# Fitting an antibody to a loop and its flanking helices

The site considered here, on a Streptococcus bacteriocin immunity protein, poses a mixed chemical problem. A loop bearing a positively charged arginine lies between helices that mingle polar and hydrophobic side chains. An antibody Fv must cover this surface while compensating its polar groups for the water they lose.

Target sequence: MKVAEKEELYKYLSAAYNLPQEAFSEALREKILEVAGQLDKEENLYILAGHLSRFINAELTALTCRAPKELVQLAHYLQEVQNHYRYASLFPGKVK

Starting Fv: VH: EVQLVESGGGLVQPGRSLRLSCTASGFTLSDNLMDWVRQAPGKGLEWVAEIRPKSHNYHTEYAESVKGRFTISRDDSKSIVYLQMNSLRTEDTALYYCTRDDKLQVGGGPIRVMLVWGKGTTVTVSS VL: DIQMTQSPSSVSASVGDRVTITCRASQSIYISLNWYQQKPGKAPKLLIYKASNLLSGVPSRFSGSGSGTDFTLTISSLQPEDFASYFCQQNLVAPLTFGGGTKVEME

Co-folded model of the target and the binder:
Amino acid sequence: MKVAEKEELYKYLSAAYNLPQEAFSEALREKILEVAGQLDKEENLYILAGHLSRFINAELTALTCRAPKELVQLAHYLQEVQNHYRYASLFPGKVK
Amino acid sequence: EVQLVESGGGLVQPGRSLRLSCTASGFTLSDNLMDWVRQAPGKGLEWVAEIRPKSHNYHTEYAESVKGRFTISRDDSKSIVYLQMNSLRTEDTALYYCTRDDKLQVGGGPIRVMLVWGKGTTVTVSS
Amino acid sequence: DIQMTQSPSSVSASVGDRVTITCRASQSIYISLNWYQQKPGKAPKLLIYKASNLLSGVPSRFSGSGSGTDFTLTISSLQPEDFASYFCQQNLVAPLTFGGGTKVEME
């Protein structure tokens, strides 16, 4: 994936990470930081998105209501990344 | 008995202001997230605003349709939630409900839902 | 903002009928979906929370299902007191949004 997608993912990771410490679990906060640290070295954002999505989806499913919007935005963006890679696997050479 | 009683509705001209009050009784208001929800005549439900308790720094959120014109506030010592409505428009005509988001402890753990509703107060904006 | 699209807008049915109402979210709301019943002149009343959990005291003929973006409320055998309007609502994230409602009326 290209630089523009990595920059966008970093934006969402940062917005979620900058939430107060009590806004979501410490385990998820550590995973967000881990993914941010791997971003420069990982060519396949689908792998990073898939791993982080499992943690975020578990967190959002466990919440009773009124999740922080930055966390929801990150979760939805990760779905867009995964959908992009799924489209690319069906139509090789057509995805930018 | 837990009750929410809305007041302050009425007939007003476009561009004017009105303040709604929601008086809570039978529970401690300061622990609760509170909302305003409206329903235009013959229409569906539209969430308007929320205000969180002091433990969440009284954070507020608004529907886009009212942002900048309406202000939700609370006075926990008086057990009242307010909705200040400025620059009223005809499309603000509705029955306005005050709601409490309940955090219910049932056998399976807590839930948070709009369980307690008032009867509503009618706002009519007409020239 | 997460838009909630509810269908049908109305349904004519008879006592004993199975009634199915659908609700679709514009983005995933996981299971953060509630169903409300509203009778004329009354405040809405919660029926189902977290997509499929019946509030205590709600008859077992009501059921909810779904996750992600697609949700269903089913009344397995319509009773006279079930003629009302029904609304779905997402409560994952503000602004909270309701579906447009479904009026269930006597045929």

All structures and binding changes described here are a computational model's predictions, not observations. Numbering is sequential along each chain; binder residues carry VH or VL, and all others belong to the target.

Initially, target R66 forms salt bridges with VH D35, VH E50 and VH D101, while the VL loops reach the helices. Each variant is built on the current lead, the best design so far.

## Around R66 and the neighbouring helices

The first variant combines L to Q at VH position 33, Q to H at VL position 27 and L to S at VL position 96. It scores far below the start and is dropped. The original leucines lie against R66, and VL Q27 hydrogen-bonds to H76. Polar replacements may weaken the arginine's enclosure, but no reliable complex is predicted to show this.

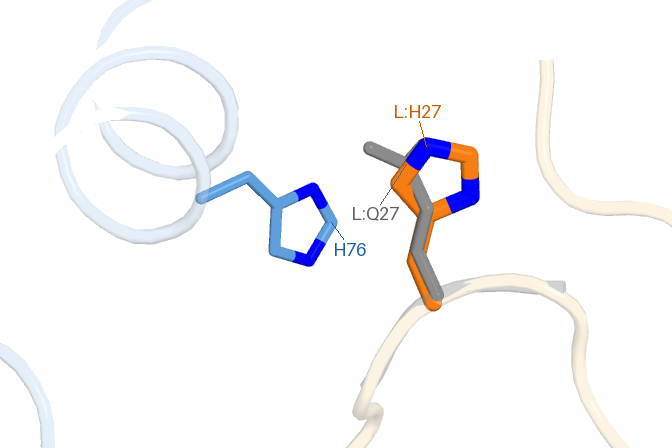
Q to H at VL position 27 is overlaid on the earlier pose near H76, with the old side chain gray, the new one orange and the target blue. Only one of the repeated predictions is pictured each time, with dashes for its possible hydrogen bonds; the text counts only contacts that most of the models share.

With E to Q at VH position 50, R to A at VH position 112 and V to F at VL position 93, predicted binding is greatly reduced. In the current lead, which stays, these positions respectively pair with R66, touch C65 and rest against K69 and V72. The new contacts are uncertain; lost charge or crowding by phenylalanine could be responsible.

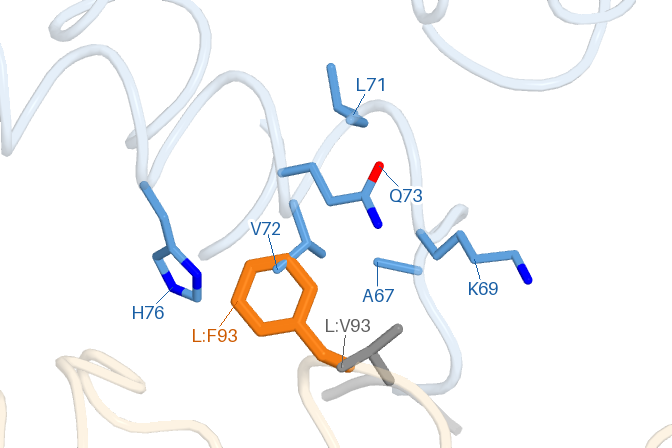
V to F at VL position 93 is placed on the earlier pose near K69 and V72.

Next come D to N at VH position 101, Y to F at VL position 30 and N to D at VL position 91. Predicted binding is essentially unchanged, and none is kept. VH N101 holds R66 by a hydrogen bond instead of a salt bridge. VL F30 loses the hydrogen bond to N57 but still covers N57 and L60, suggesting that the hydroxyl is dispensable.

VL D91 gives up C65 packing and a backbone bond to R66, which it now only grazes. VH R52 and VL L92 also lose bonds to the R66 backbone, while VL L92 gains packing against A67.

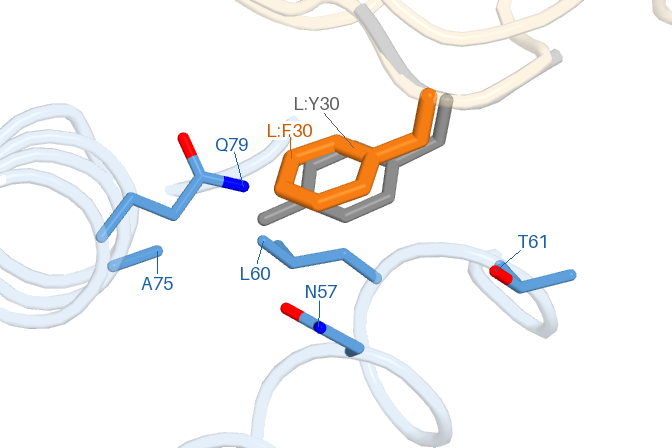
Y to F at VL position 30 appears with N57, L60 and T61.

Pairing D to F at VH position 101 with N to S at VL position 91 comes out far behind in the prediction and is discarded. The original residues hold R66 by its side chain and backbone, respectively. The variant cannot be placed reliably, but phenylalanine offers neither charge nor hydrogen bonding, a plausible liability beside arginine.

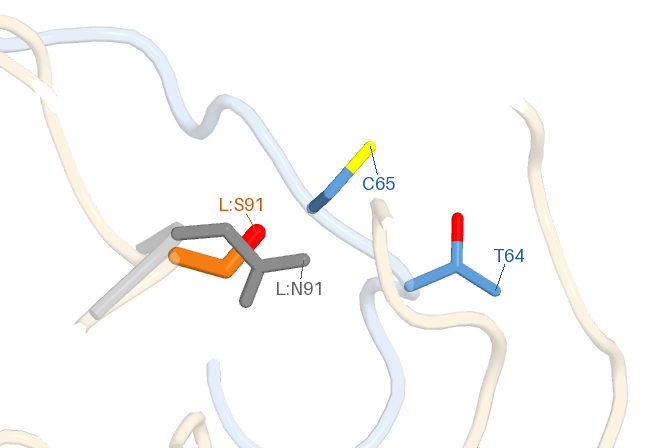
N to S at VL position 91 is superimposed on the earlier pose beside T64 and C65.

A VL variant carries S to T at position 28, I to L at position 31 and L to G at position 92. It scores far below the current lead, which stands. Originally, the VL S28 backbone bonds to H76, VL I31 brushes T61, and VL L92 meets V72 while making backbone bonds to R66 and A67. The new arrangement is unresolved, but glycine may both remove packing and loosen that backbone.

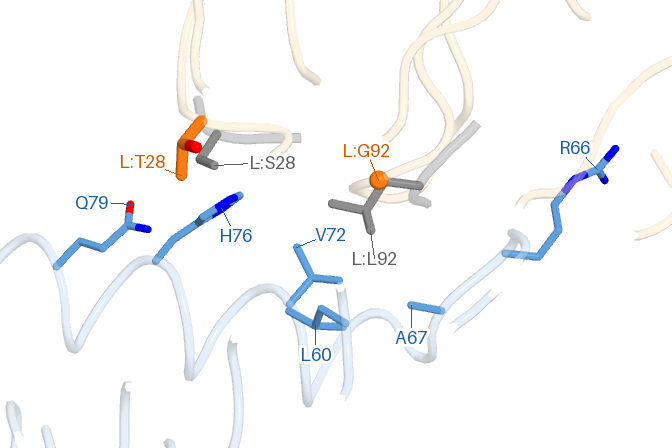
L to G at VL position 92 and S to T at VL position 28 are drawn on the earlier pose near A67, V72 and H76.

## The VH loops beside T64 and C65

R to L at VH position 112, in CDR-H3, improves predicted binding and gives a new current lead. The arginine lies against C65, whereas the leucine makes a backbone-to-backbone hydrogen bond with T64. A shorter, neutral side chain may settle more easily beside a positively charged target loop.

VL L92 also gains packing against A67. The improvement comes despite VH K67 approaching the like-charged K69, and despite lost hydrogen bonds from VH R52 to R66 and from VL Q27 and VL S28 to H76.

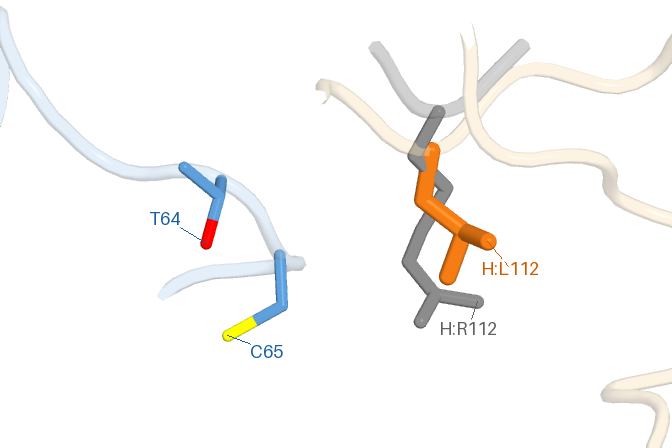
R to L at VH position 112 is shown beside T64 and C65.

Combining L to P at VH position 33, P to V at VH position 110 and Y to A at VL position 30 reduces predicted binding, so the current lead is retained. VH P33 no longer rests on R66, VH V110 only skims T64 where proline packs, and VL A30 keeps L60 but loses N57.

The VH D35 salt bridge, VH E50 packing and VH L112 backbone bond also disappear. New hydrogen bonds from VL K50 to the L63 backbone and from VL N91 to R66 apparently do not compensate.

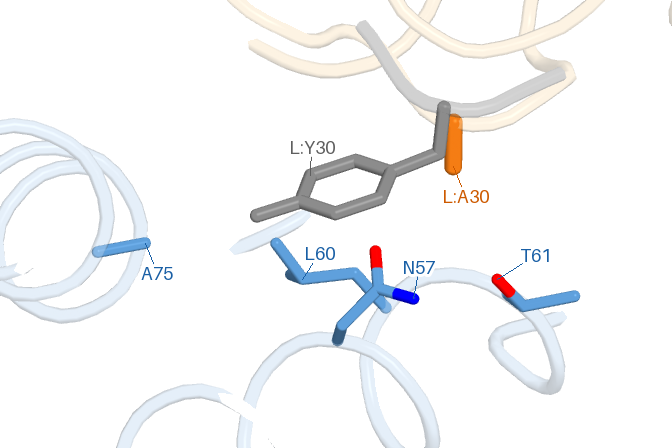
Y to A at VL position 30 is seen with N57 and L60.

L to W at VH position 33, together with I to V at VH position 111, comes out ahead in the prediction, and both are carried forward. The tryptophan, in CDR-H1, preserves contact with R66 and extends to C65, while VH position 111 stays at the fringe of T64. A broad aromatic face suits arginine's flat, charged end, making tryptophan the likelier contributor, although neither replacement is tested alone.

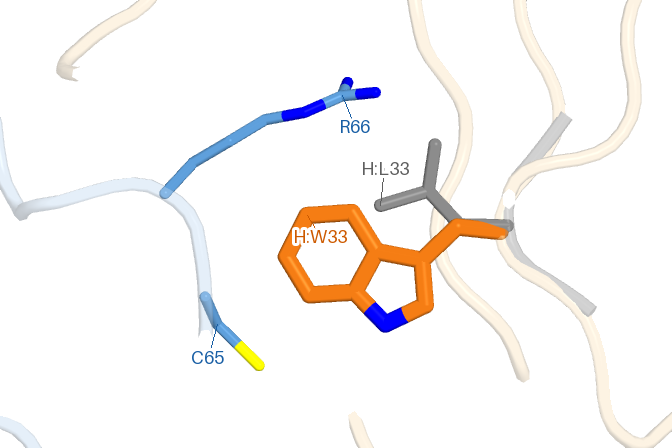
L to W at VH position 33 appears beside C65 and R66.

## The surface from L60 to T64

The next variant has P to T at VH position 110, Y to I at VL position 30 and L to W at VL position 92. Predicted binding falls sharply, and it is set aside. In the current lead, VH P110 meets T64, VL Y30 covers N57 and L60, and VL L92 fits against A67 and V72. Tryptophan may be too large there, or isoleucine a poor substitute for a ring, but there is no dependable structure to check.

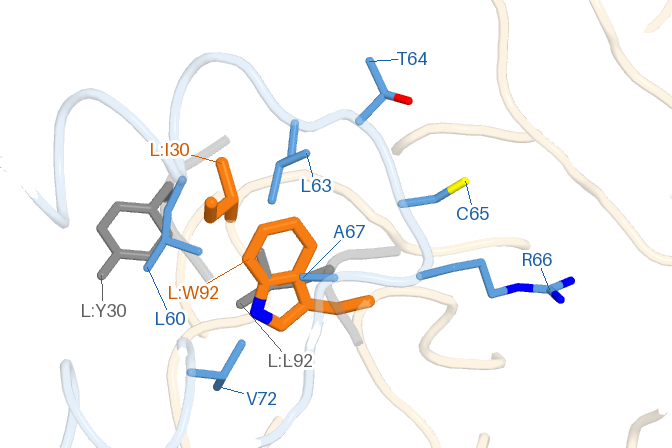
L to W at VL position 92 and Y to I at VL position 30 are shown with L60, A67 and V72.

On its own, P to D at VH position 110 scores about level with the current lead and is not adopted. Packing against T64 gives way to glancing contact with L63 and T64. VH L112 picks up C65, and VL L92 shifts its packing from A67 to L60, so gains and losses may cancel.

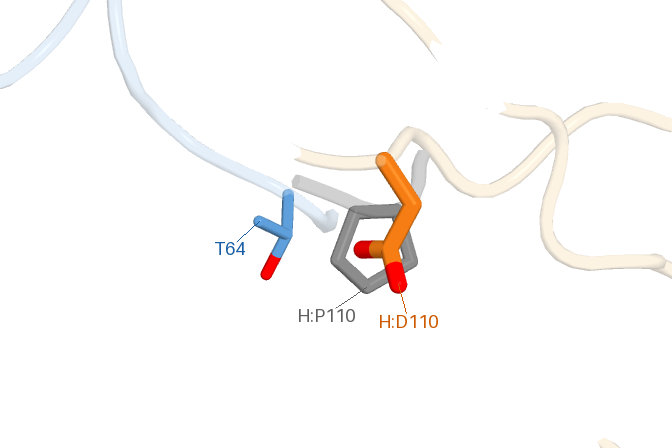
P to D at VH position 110 is drawn next to T64.

I to L at VL position 31 leaves predicted binding about the same, and isoleucine stays. It has no persistent contact in the current lead, and leucine only just reaches T61, while VL L92 loses its A67 packing. This edge position seems indifferent between similar hydrophobic shapes.

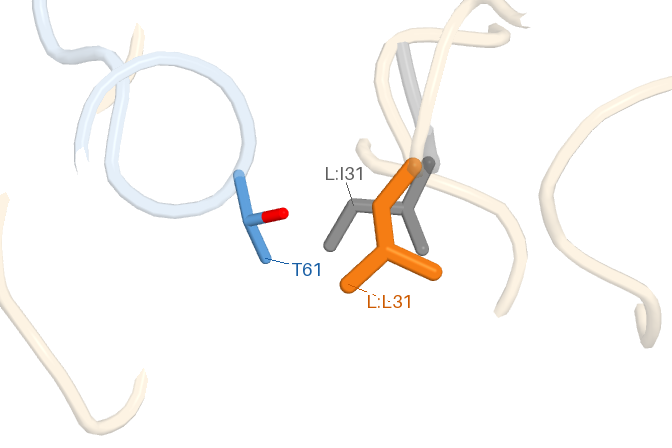
I to L at VL position 31 is shown near T61.

## Along the loop toward K69 and V72

Together, D to G at VH position 35, K to R at VL position 50 and V to K at VL position 93 score far below the current lead and are rejected. Beforehand, VH D35 pairs with R66, VL K50 bonds to the T61 and L63 backbones, and VL V93 touches K69 and V72. No trustworthy pose emerges, but removing an acid near R66 and adding a positive charge near K69 could both be unfavorable.

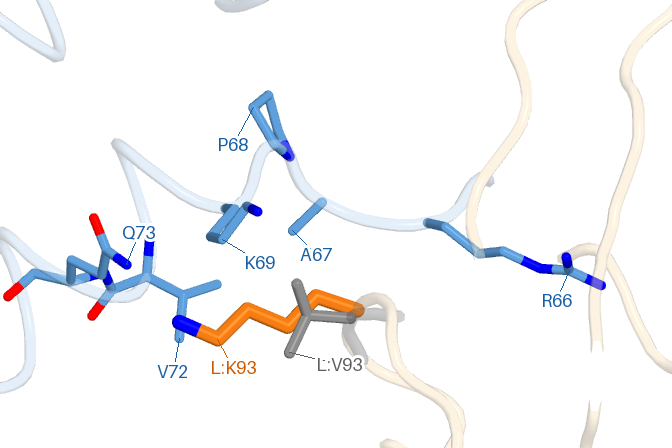
V to K at VL position 93 is laid over the earlier pose near P68, K69 and V72.

With D to H at VH position 101 and L to A at VH position 115, the variant comes out behind in the prediction and is not kept. Histidine hydrogen-bonds to R66 in place of the salt bridge; VH D35 also loses its salt bridge, and VH W33 its C65 contact. VH position 115 has no lasting target contact either way. Since the variant containing VH N101 holds level, histidine's bulk may matter more than the missing charge.

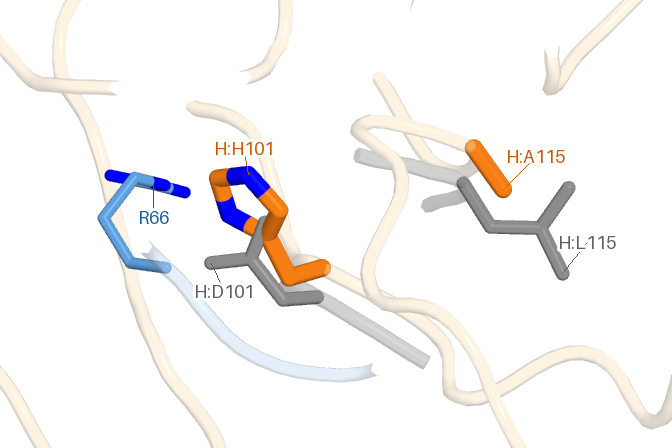
D to H at VH position 101 and L to A at VH position 115 appear with R66.

V to S at VH position 111 plus L to G at VL position 92 greatly reduces predicted binding, leaving the current lead in place. VH V111 merely brushes T64, whereas VL L92 bonds to the A67 backbone and nestles against A67 and V72. The new contacts cannot be assigned, but another large loss involving this glycine suggests that the leucine matters.

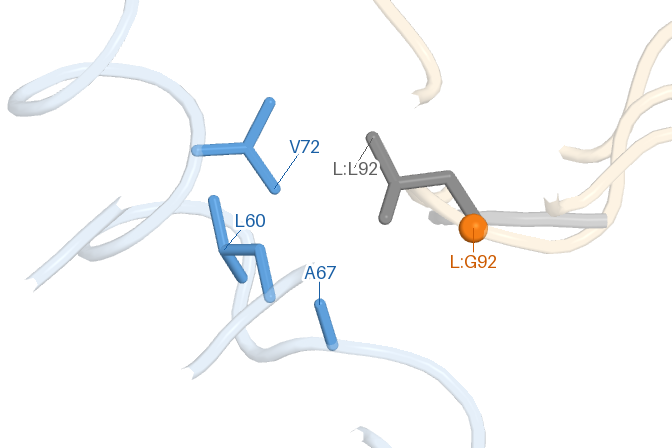
L to G at VL position 92 is set on the earlier pose among L60, A67 and V72.

## CDR-L1 and CDR-H3 at the rim

A variant with P to Q at VH position 110 and Y to S at VL position 30 scores below the current lead and is dropped. Glutamine trades T64 packing for light contact with L63 and T64. Serine loses tyrosine's hold on N57 and L60 and scarcely reaches T61. Because aspartate loosens the same T64 contact without penalty, the missing ring is the likelier cause.

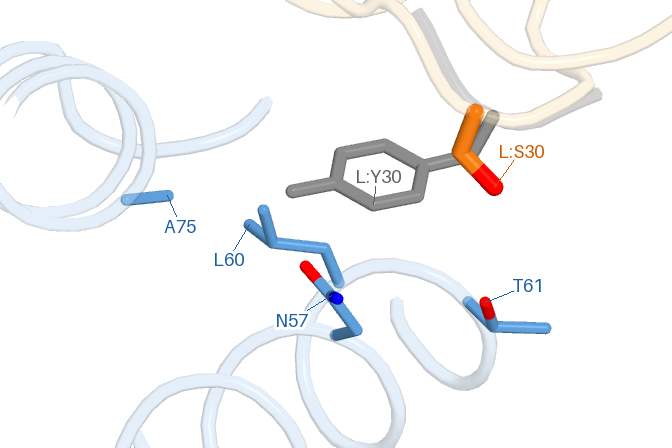
Y to S at VL position 30 is shown with N57, L60 and T61.

A VH variant combines Q to K at position 105, P to D at position 110 and L to H at position 115. Predicted binding is improved, and it becomes the current lead. VH positions 105 and 115 make no sustained target contact before or after. VH D110 touches T64 more lightly than proline, VH L112 gains C65 packing, and VL L92 loses A67 packing. The aspartate is neutral alone, so the other replacements or the combination presumably contribute, but the contacts do not explain how.

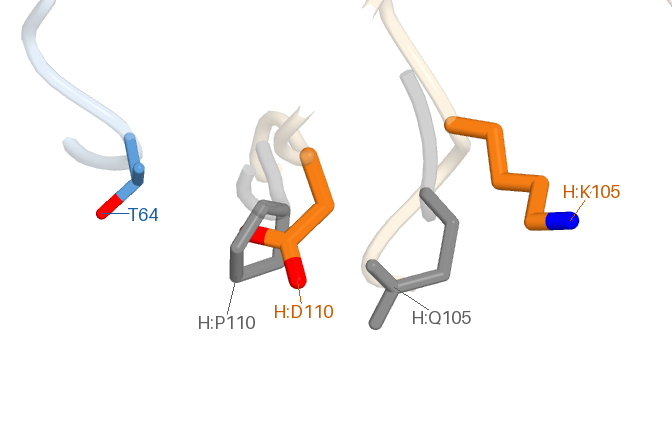
P to D at VH position 110 and Q to K at VH position 105 are drawn with T64.

## The whole interface

This last variant is the best overall, scoring far above the start with a confidently predicted interface. Its VH carries W33, K105, D110, V111, L112 and H115, and its VL is unchanged.

Final Fv: VH: EVQLVESGGGLVQPGRSLRLSCTASGFTLSDNWMDWVRQAPGKGLEWVAEIRPKSHNYHTEYAESVKGRFTISRDDSKSIVYLQMNSLRTEDTALYYCTRDDKLKVGGGDVLVMHVWGKGTTVTVSS VL: DIQMTQSPSSVSASVGDRVTITCRASQSIYISLNWYQQKPGKAPKLLIYKASNLLSGVPSRFSGSGSGTDFTLTISSLQPEDFASYFCQQNLVAPLTFGGGTKVEME

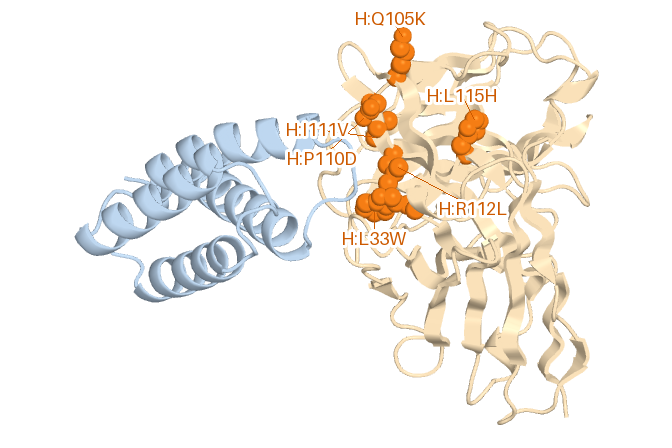
The final complex has the target in pale blue, the binder in pale orange and side chains that differ from the start as orange spheres.

The predictions favor enclosing R66 with acids at VH positions 35, 50 and 101, a broad aromatic at VH position 33 and leucine at VL position 96. Beside T64 and C65, they prefer leucine to arginine at VH position 112, the only improvement isolated to one replacement. Toward the helices, they favor an aromatic ring at VL position 30 and moderately sized hydrophobic side chains at VL positions 92 and 93, with VL K50 bonding to the target backbone.

The warnings rest on combined replacements and are less certain. The predictions disfavor stripping acids or packing from around R66, placing a ring at VH position 101, shrinking VL Y30, using glycine or tryptophan at VL position 92, and adding bulk or positive charge at VL position 93.